Client: The target is a lactococcin 972 family bacteriocin from Streptomyces: MQIKRSIKLSIAAGALVAGMATPALATTIGVGGGTWDYGVSSSTVRSNYFHQTRCHGSSVEGQYYDSSGNVAANDWARASANAASFGNQAWWRNTC

The starting design is a 93-residue minibinder: EDILTVPLKDLTLEIVLKPLKKDDLKNASGAVLFFPVNVPKSPELQKLAEKRIREAFKEKYEKEGFKFLKADFEYQDTKSGSNLYFSIPVEPQ

Co-folded model of the target and the binder:
Amino acid sequence: MQIKRSIKLSIAAGALVAGMATPALATTIGVGGGTWDYGVSSSTVRSNYFHQTRCHGSSVEGQYYDSSGNVAANDWARASANAASFGNQAWWRNTC
Amino acid sequence: EDILTVPLKDLTLEIVLKPLKKDDLKNASGAVLFFPVNVPKSPELQKLAEKRIREAFKEKYEKEGFKFLKADFEYQDTKSGSNLYFSIPVEPQ
């Protein structure tokens, strides 16, 4: 006999409770000729993108949208927002 | 909102999808989408969930014209179970 159960998506936002470890998804990789450092935690979603030679940018969607705007070569584009309970996103671009 | 269903053995995960913003798609070179999901604290179910989530998201986003990249998974233990966090990198075409 097969029993089907649906499990709705549920996130306890990582609390600032003392002694409680909060997981983080954090990654740094090379993409588009630059370096992309992005991540999400219980409190924050972020996107940082560096490109040595191109105009570039980064952005996030969390509880609200944030964008670095256009950033000149050889500088970090940085964006961050309060993390949402679902639907967090991080973005990079190497064009303007 | 869209809901992606991911069948496991006796369970079905329902993952709520937030639509991608059109302006981000026009200007972006790439993105990662973050999804939290609660999976029972069972190594067998967690391994199955990773496999099935990867398969379902690959199928969905490739049909929508995105290049699917490898999903990354991270777990947080809680008093009531285990939260699975995963990220899906995508590139618009």
């Amino acid at each position: 006999m097969q029993i089907k159960r649906s499990i709705k998506l549920s996130i306890a936002a990582g609390a600032l409770v003392a002694g409680m470890a909060t997981p983080a998804l954090a990654t740094t990789i090379g993409v588009g000729g630059g370096t992309w450092d992005y991540g999400v935690s219980s409190s924050t979603v972020r996107s940082n993108y560096f490109h040595q030679t191109r105009c570039h940018g980064s952005s996030v969607e969390g509880q609200y949208y944030d964008s670095s705007g256009n950033v000149a070569a050889n500088d970090w584009a940085r964006a961050s927002a309060n993390a949402a309970s679902f639907g967090n996103q991080a973005w990079w671009r190497n064009t303007c | 909102e869209d809901i992606l269903t991911v069948p496991l053995k006796d369970l079905t995960l329902e993952i709520v999808l937030k639509p991608l913003k059109k302006d981000d798609l026009k200007n972006a070179s790439g993105a990662v989408l973050f999804f939290p999901v609660n999976v029972p604290k069972s190594p067998e179910l967690q391994k199955l969930a990773e496999k099935r989530i990867r398969e379902a998201f690959k199928e969905k986003y490739e049909k929508e014209g995105f290049k699917f990249l490898k999903a990354d998974f991270e777990y947080q233990d809680t008093k009531s179970g285990s939260n699975l966090y995963f990220s899906i990198p995508v590139e618009p075409q």

What is the site like?

Consultant: It is mostly β-sheet, with exposed aromatic side chains. The binder's third strand pairs with the target's backbone along N88, A90 and W92, while nearby binder residues meet target L25, Y38, F86 and W91. All structures and binding effects here are model predictions, not experimental findings.

Client: What does the first trial, A31→D with Y85→M, do?

Consultant: Predicted binding is reduced. Binder A31, in the third strand, originally lies against target W91, and Y85, in the fifth, against target P23 and L25. The variant has no reliable placement. Burying a charge or losing an aromatic ring could each be costly.

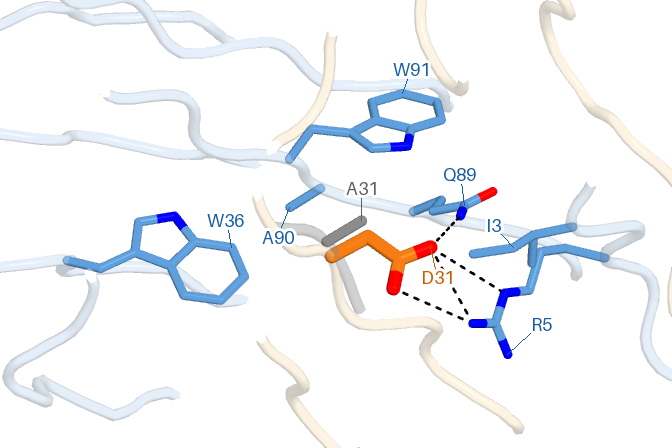
A31→D near target Q89, A90 and W91, with the old side chain gray, the new one orange and target residues blue. Only one of the repeated predictions is pictured each time, with dashes for its possible hydrogen bonds; the discussion ignores those that don't recur across predictions.

Client: And L13→V with V16→A, in the second strand?

Consultant: The modelled interaction gets weaker. Binder L13 has no consistent target contact, while V16 rests against target F86. Alanine may cover that ring less well, but both substitutions come together and the resulting arrangement is uncertain.

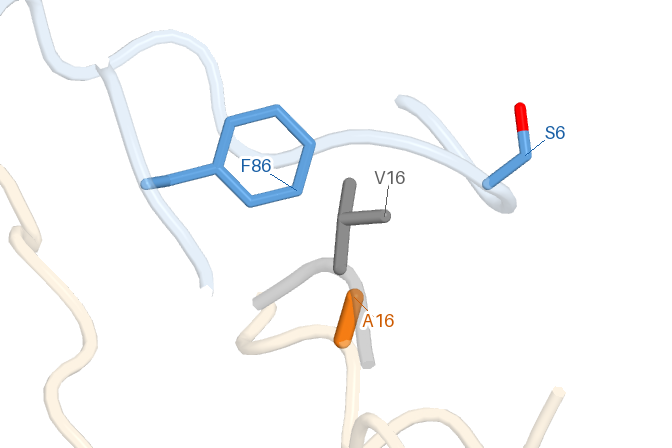
V16→A near target S6 and F86.

Client: What about S29→I, in the loop before the third strand?

Consultant: It falls far behind in the prediction. Binder S29 touches target W92 and R93 and hydrogen-bonds with W92 and N94. With isoleucine, no dependable complex emerges. A branched side chain without a hydroxyl may fit this polar spot poorly.

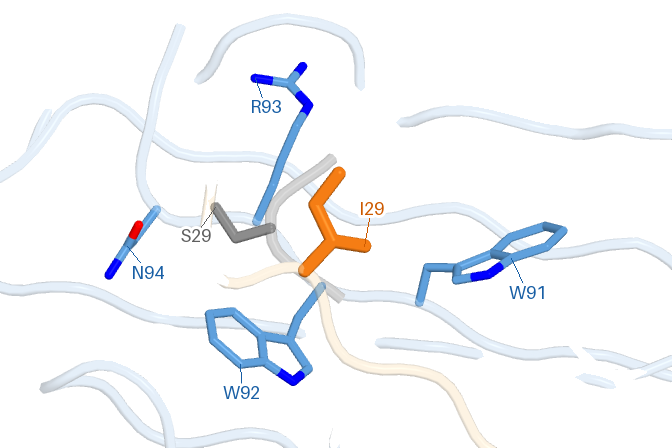
S29→I near target W92, R93 and N94.

Client: How does F34→N fare, in the third strand?

Consultant: It is predicted to diminish binding. Binder F34 nestles among target L25, Y38, G39, V40 and N88. A small polar amide probably cannot replace the ring there, although the variant's placement is unresolved.

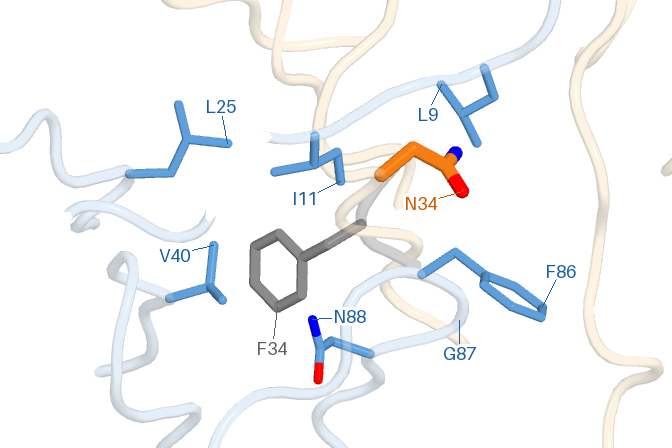
F34→N laid onto the earlier design's pose, near target L25, V40 and N88.

Client: And F34→K?

Consultant: Predicted binding is reduced here too, again without a trustworthy arrangement. Lysine has a hydrocarbon stem, but its charged tip presumably suits the largely nonpolar pocket poorly.

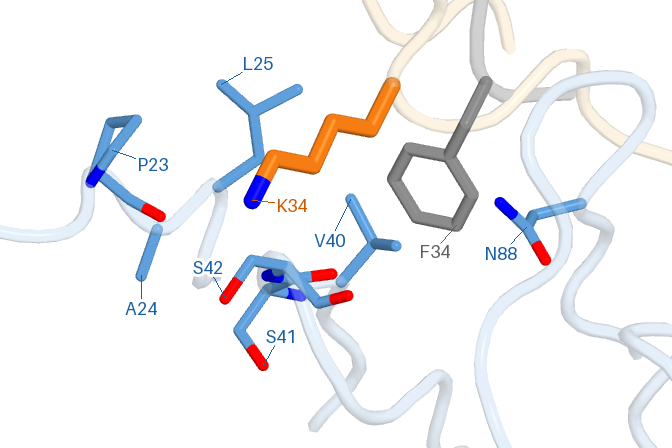
F34→K laid onto the earlier design's pose, near target L25, V40 and N88.

Client: What happens with P19→T, in the loop after the second strand?

Consultant: Predicted binding is essentially unchanged. The proline grazes target Q89, whereas threonine meets target F86 as the binder repositions. Binder F35 also reaches F86, but V16 leaves it and K18 loses its salt bridge to target E61. Gains and losses may cancel, and the starting sequence stays.

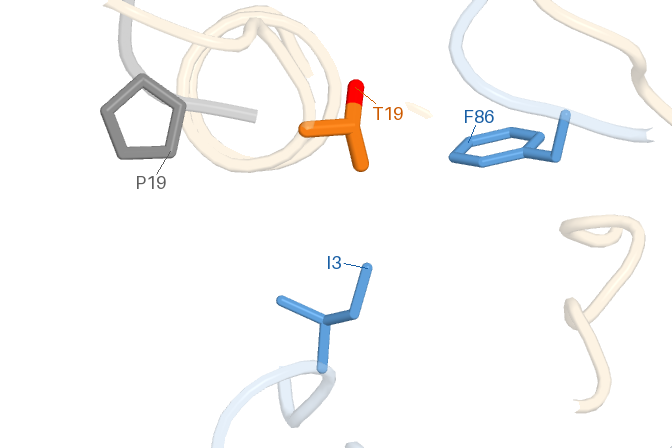
P19→T near target I3 and F86, with the old binder laid onto the new pose.

Client: What about A28→G in the loop, with Q76→E in the fourth strand?

Consultant: The modelled interaction gets stronger, and this becomes the working design. Binder position 28 trades contact with target W91 for a backbone hydrogen bond to target N94, while S29 loses its backbone bond to target W92. Position 76 gives up its contacts with target A21 and P23. Glycine's flexibility may help the loop settle, but neither substitution is isolated.

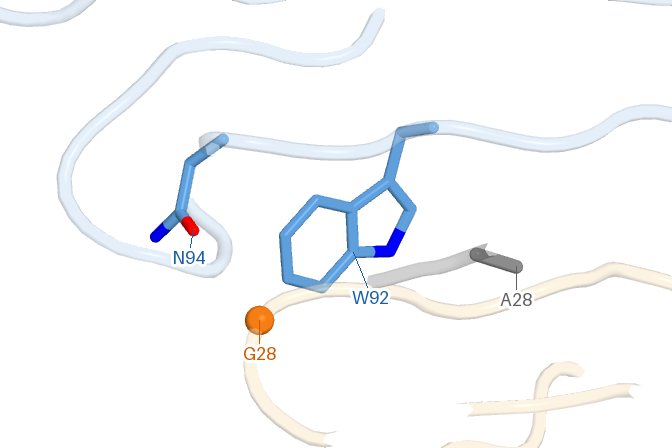
A28→G near target W92 and N94, with the old binder laid onto the new pose.

Client: And G28→I with S29→Y?

Consultant: The pair comes out behind in the prediction. Binder I28 leans on target W91 in place of the N94 bond, and Y29 bonds to target W92's backbone. The binder moves, its L25 and A31 leave W91, and its G30 loses the bond to W92. The added bulk may disturb the strand pairing.

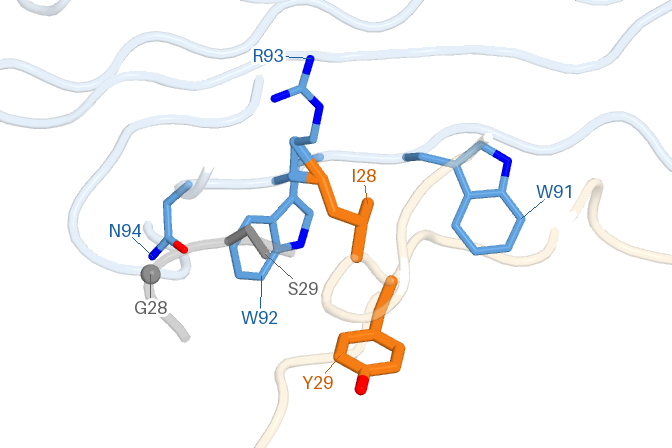
G28→I and S29→Y near target W91, W92, R93 and N94, with the old binder laid onto the new pose.

Client: How about L11→G, in the second strand, with Y85→K?

Consultant: Together they are predicted to diminish binding. Binder position 11 loses contact with target R5. In an altered pose, K85 still touches target L25 and hydrogen-bonds to target P23's backbone. Glycine may destabilize the strand, or lysine may cover L25 less well than tyrosine.

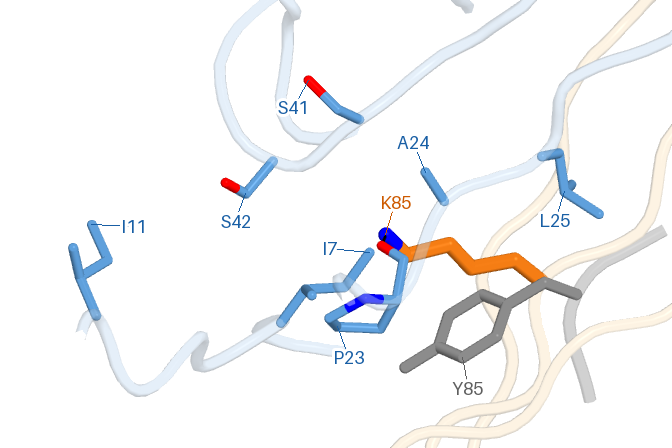
Y85→K near target P23, A24 and L25.

Client: What do D24→Y, in the loop, and E74→W, in the fourth strand, give?

Consultant: A weaker modelled interaction. Binder Y24 adds target Y65 to the aspartate's W91 contact, and W74 lies against target L25, which glutamate only skims. However, the binder shifts and its L20 leaves W91. Extra aromatic contact apparently does not guarantee a better fit.

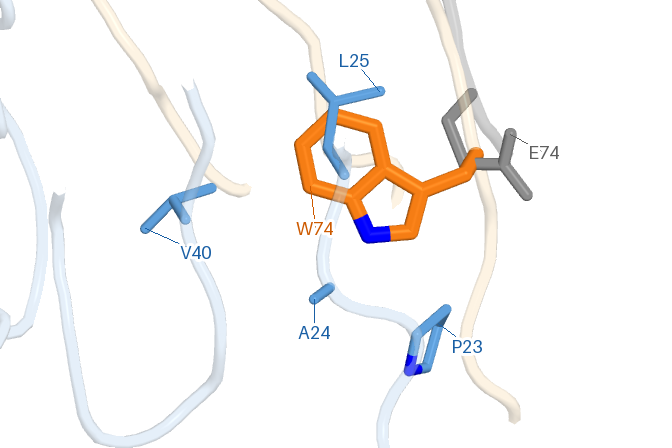
E74→W near target P23, A24, L25 and V40.

Client: What does S29→G do?

Consultant: Predicted binding is reduced. The serine rests against target R93, while glycine only brushes W92 and R93. The binder repositions and its G28 loses the bond to target N94. Consecutive glycines may leave the loop too loose in this design.

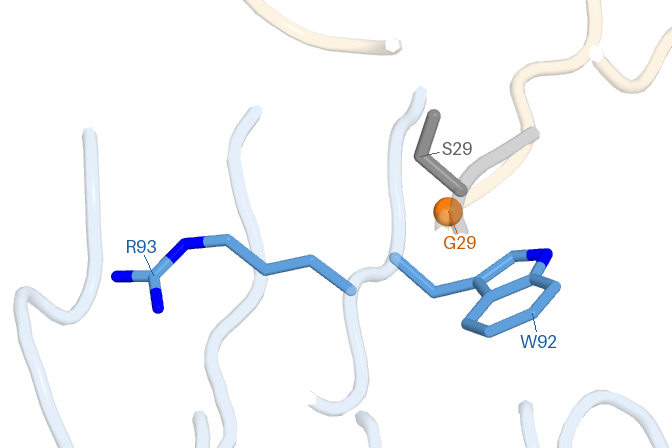
S29→G near target W92 and R93.

Client: And S29→A with V37→F, in the third strand?

Consultant: They come out behind in the prediction. Binder A29 trades target R93 for contact and a backbone bond with W92, but G28 and G30 lose their backbone bonds as the pose changes. V37 grazes target L9, and phenylalanine finds no lasting partner. Either substitution could be responsible.

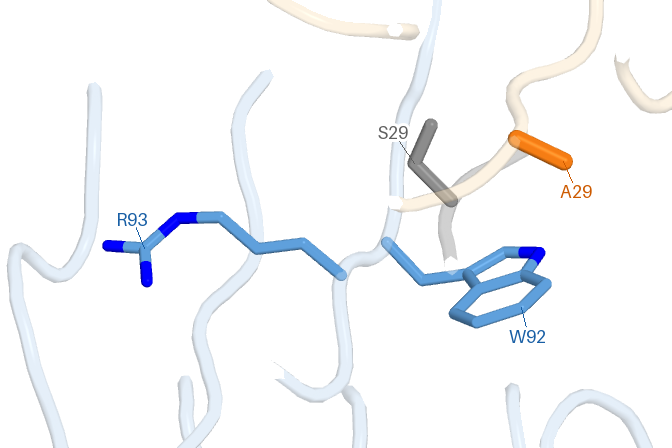
S29→A near target W92 and R93.

Client: What about F34→W?

Consultant: The modelled interaction gets weaker. In the working design, F34 contacts target Y38, G39, V40, V45, N88 and Q89. Tryptophan keeps only Q89 and loses the backbone bond to N88. Together with asparagine and lysine, this suggests the pocket selects for size as well as nonpolar character.

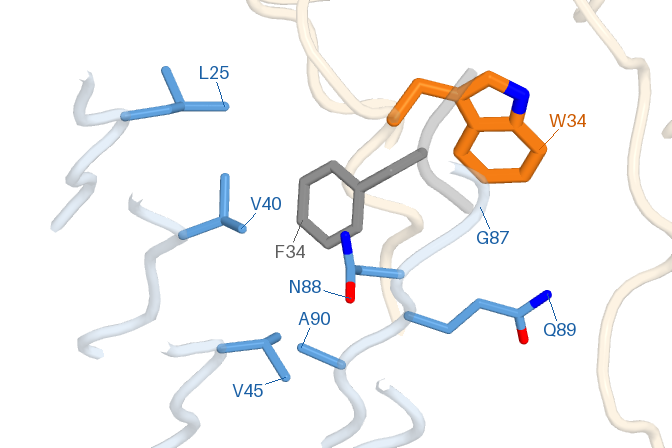
F34→W near target V40, V45, N88 and Q89.

Client: How does S29→K fare?

Consultant: It is predicted to diminish binding sharply. Lysine keeps contact with target R93 and adds W92, but the binder moves and its L20 leaves target W91. Crowding, perhaps compounded by a positive charge beside arginine, could explain it.

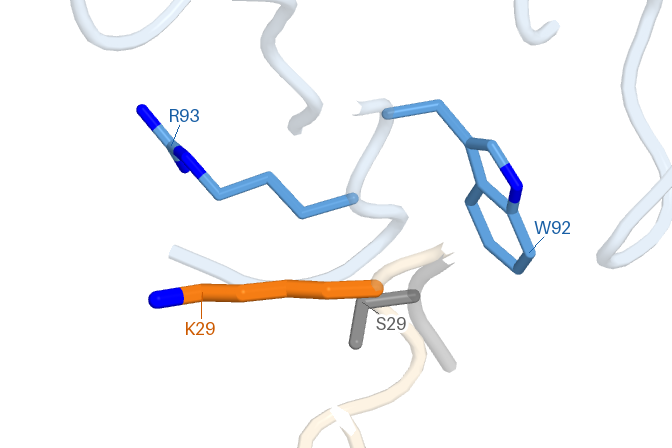
S29→K near target W92 and R93.

Client: And V16→K?

Consultant: Predicted binding is improved, so K16 joins the working design. Valine touches target K8 and F86, and lysine retains only F86. The binder shifts, its K18 gaining a backbone hydrogen bond to target Q89 while its L20 leaves W91. Lysine's long stem may cover F86 with the charge left exposed, though the contacts do not clearly explain the gain.

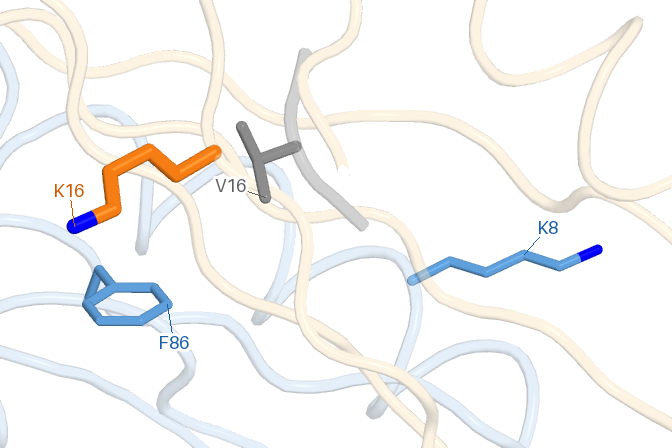
V16→K near target K8 and F86.

Client: What happens with S29→H?

Consultant: The modelled interaction gets much weaker. Histidine keeps the contact with target R93 and adds backbone hydrogen bonding to W92, in a displaced pose. Those contacts alone do not explain the drop, but isoleucine and lysine likewise suggest that bulk is unwelcome here.

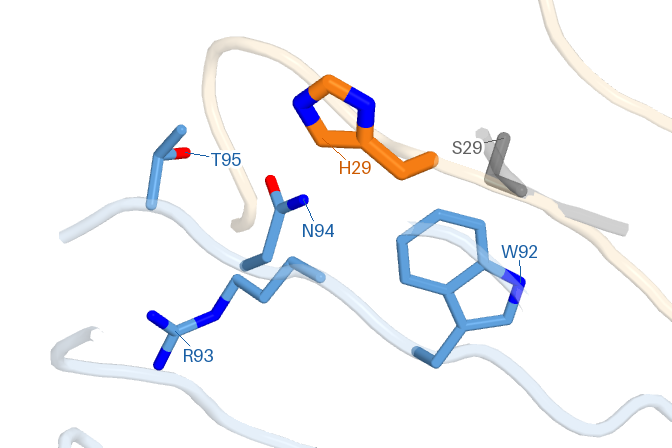
S29→H near target W92, R93 and N94.

Client: What about V32→Y, in the third strand?

Consultant: Predicted binding is greatly reduced. Tyrosine retains valine's contacts with target W36, Y38 and A90 and reaches target L25. Elsewhere, binder F34 loses target V45, and K18 loses its bonds to target E61 and Q89. The larger ring may strain the surrounding fit.

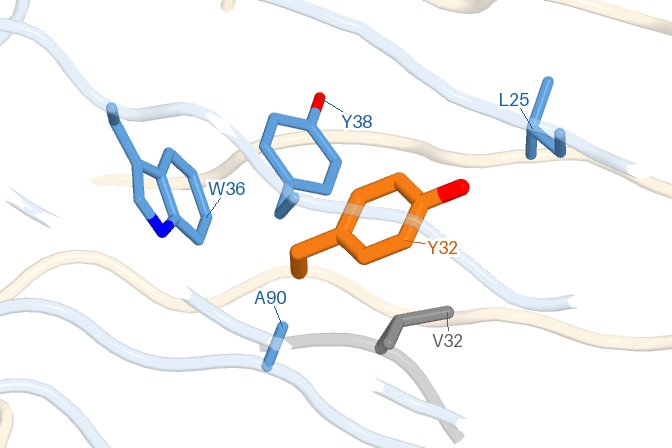
V32→Y near target L25, W36, Y38 and A90.

Client: And P89→A, in the fifth strand?

Consultant: It is predicted to boost binding substantially and enters the working design. The proline only skims target Y38, and alanine just skims W36 and Y38. Binder K70, in the fourth strand, now reaches target T27 and I29, though K18 loses its bond to target Q89. The benefit is probably indirect: removing proline restores a backbone NH and may regularize the binder's sheet.

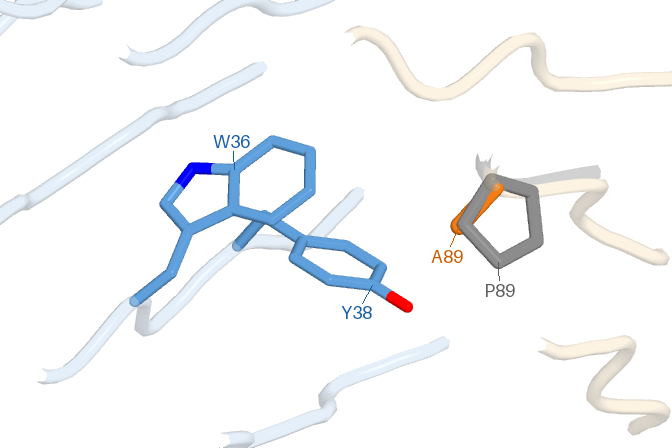
P89→A near target W36 and Y38.

Client: What does S29→G do with P36→H, in the third strand?

Consultant: The pair comes out ahead in the prediction and is kept. Binder G29 loosens the contact with target R93, while H36 hydrogen-bonds to the backbone of target S85, which proline only grazes. Binder P19 and K21 gain backbone bonds to target Q89, and K21 a salt bridge to E61. Since S29→G alone reduces predicted binding in an earlier design, histidine is a plausible contributor, but it is never tested separately.

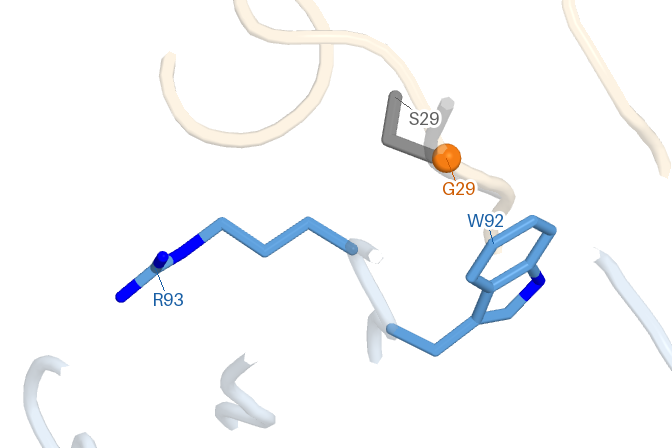
S29→G near target W92 and R93.

Client: Which design is best overall?

Consultant: That one, carrying V16→K, A28→G, S29→G, P36→H, Q76→E and P89→A. It is far ahead of the start in the prediction, with a confidently modelled interface: EDILTVPLKDLTLEIKLKPLKKDDLKNGGGAVLFFHVNVPKSPELQKLAEKRIREAFKEKYEKEGFKFLKADFEYEDTKSGSNLYFSIAVEPQ

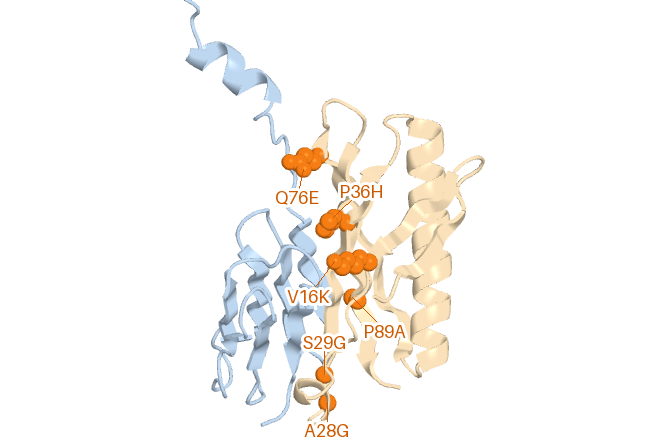
The whole final complex, with the target pale blue, the binder pale orange and side chains that differ from the start as orange spheres.

Client: So what does this target want from a binder?

Consultant: The predictions favor a strand whose positions 30, 32 and 34 pair with the backbone of target W92, A90 and N88. They favor compact valine at 32, against target W36 and Y38, and phenylalanine at 34, among target Y38, V40 and V45. Binder A31 and L25 supply nonpolar cover for target W91, and binder Y85 does so for target P23 and L25, though their individual importance is not established.

Around that core, the favored design has lysine at 16 against target F86, lysine at 21 pairing with target E61, and aspartate at 24 hydrogen-bonding to target S59 and Y65. It keeps 28 and 29 small and replaces the strand prolines, with alanine at 89 clearly supported and histidine at 36 less certainly. The predictions disfavor bulk at 29 and 32, and polar, charged or oversized replacements at 34, even where a larger side chain adds contacts.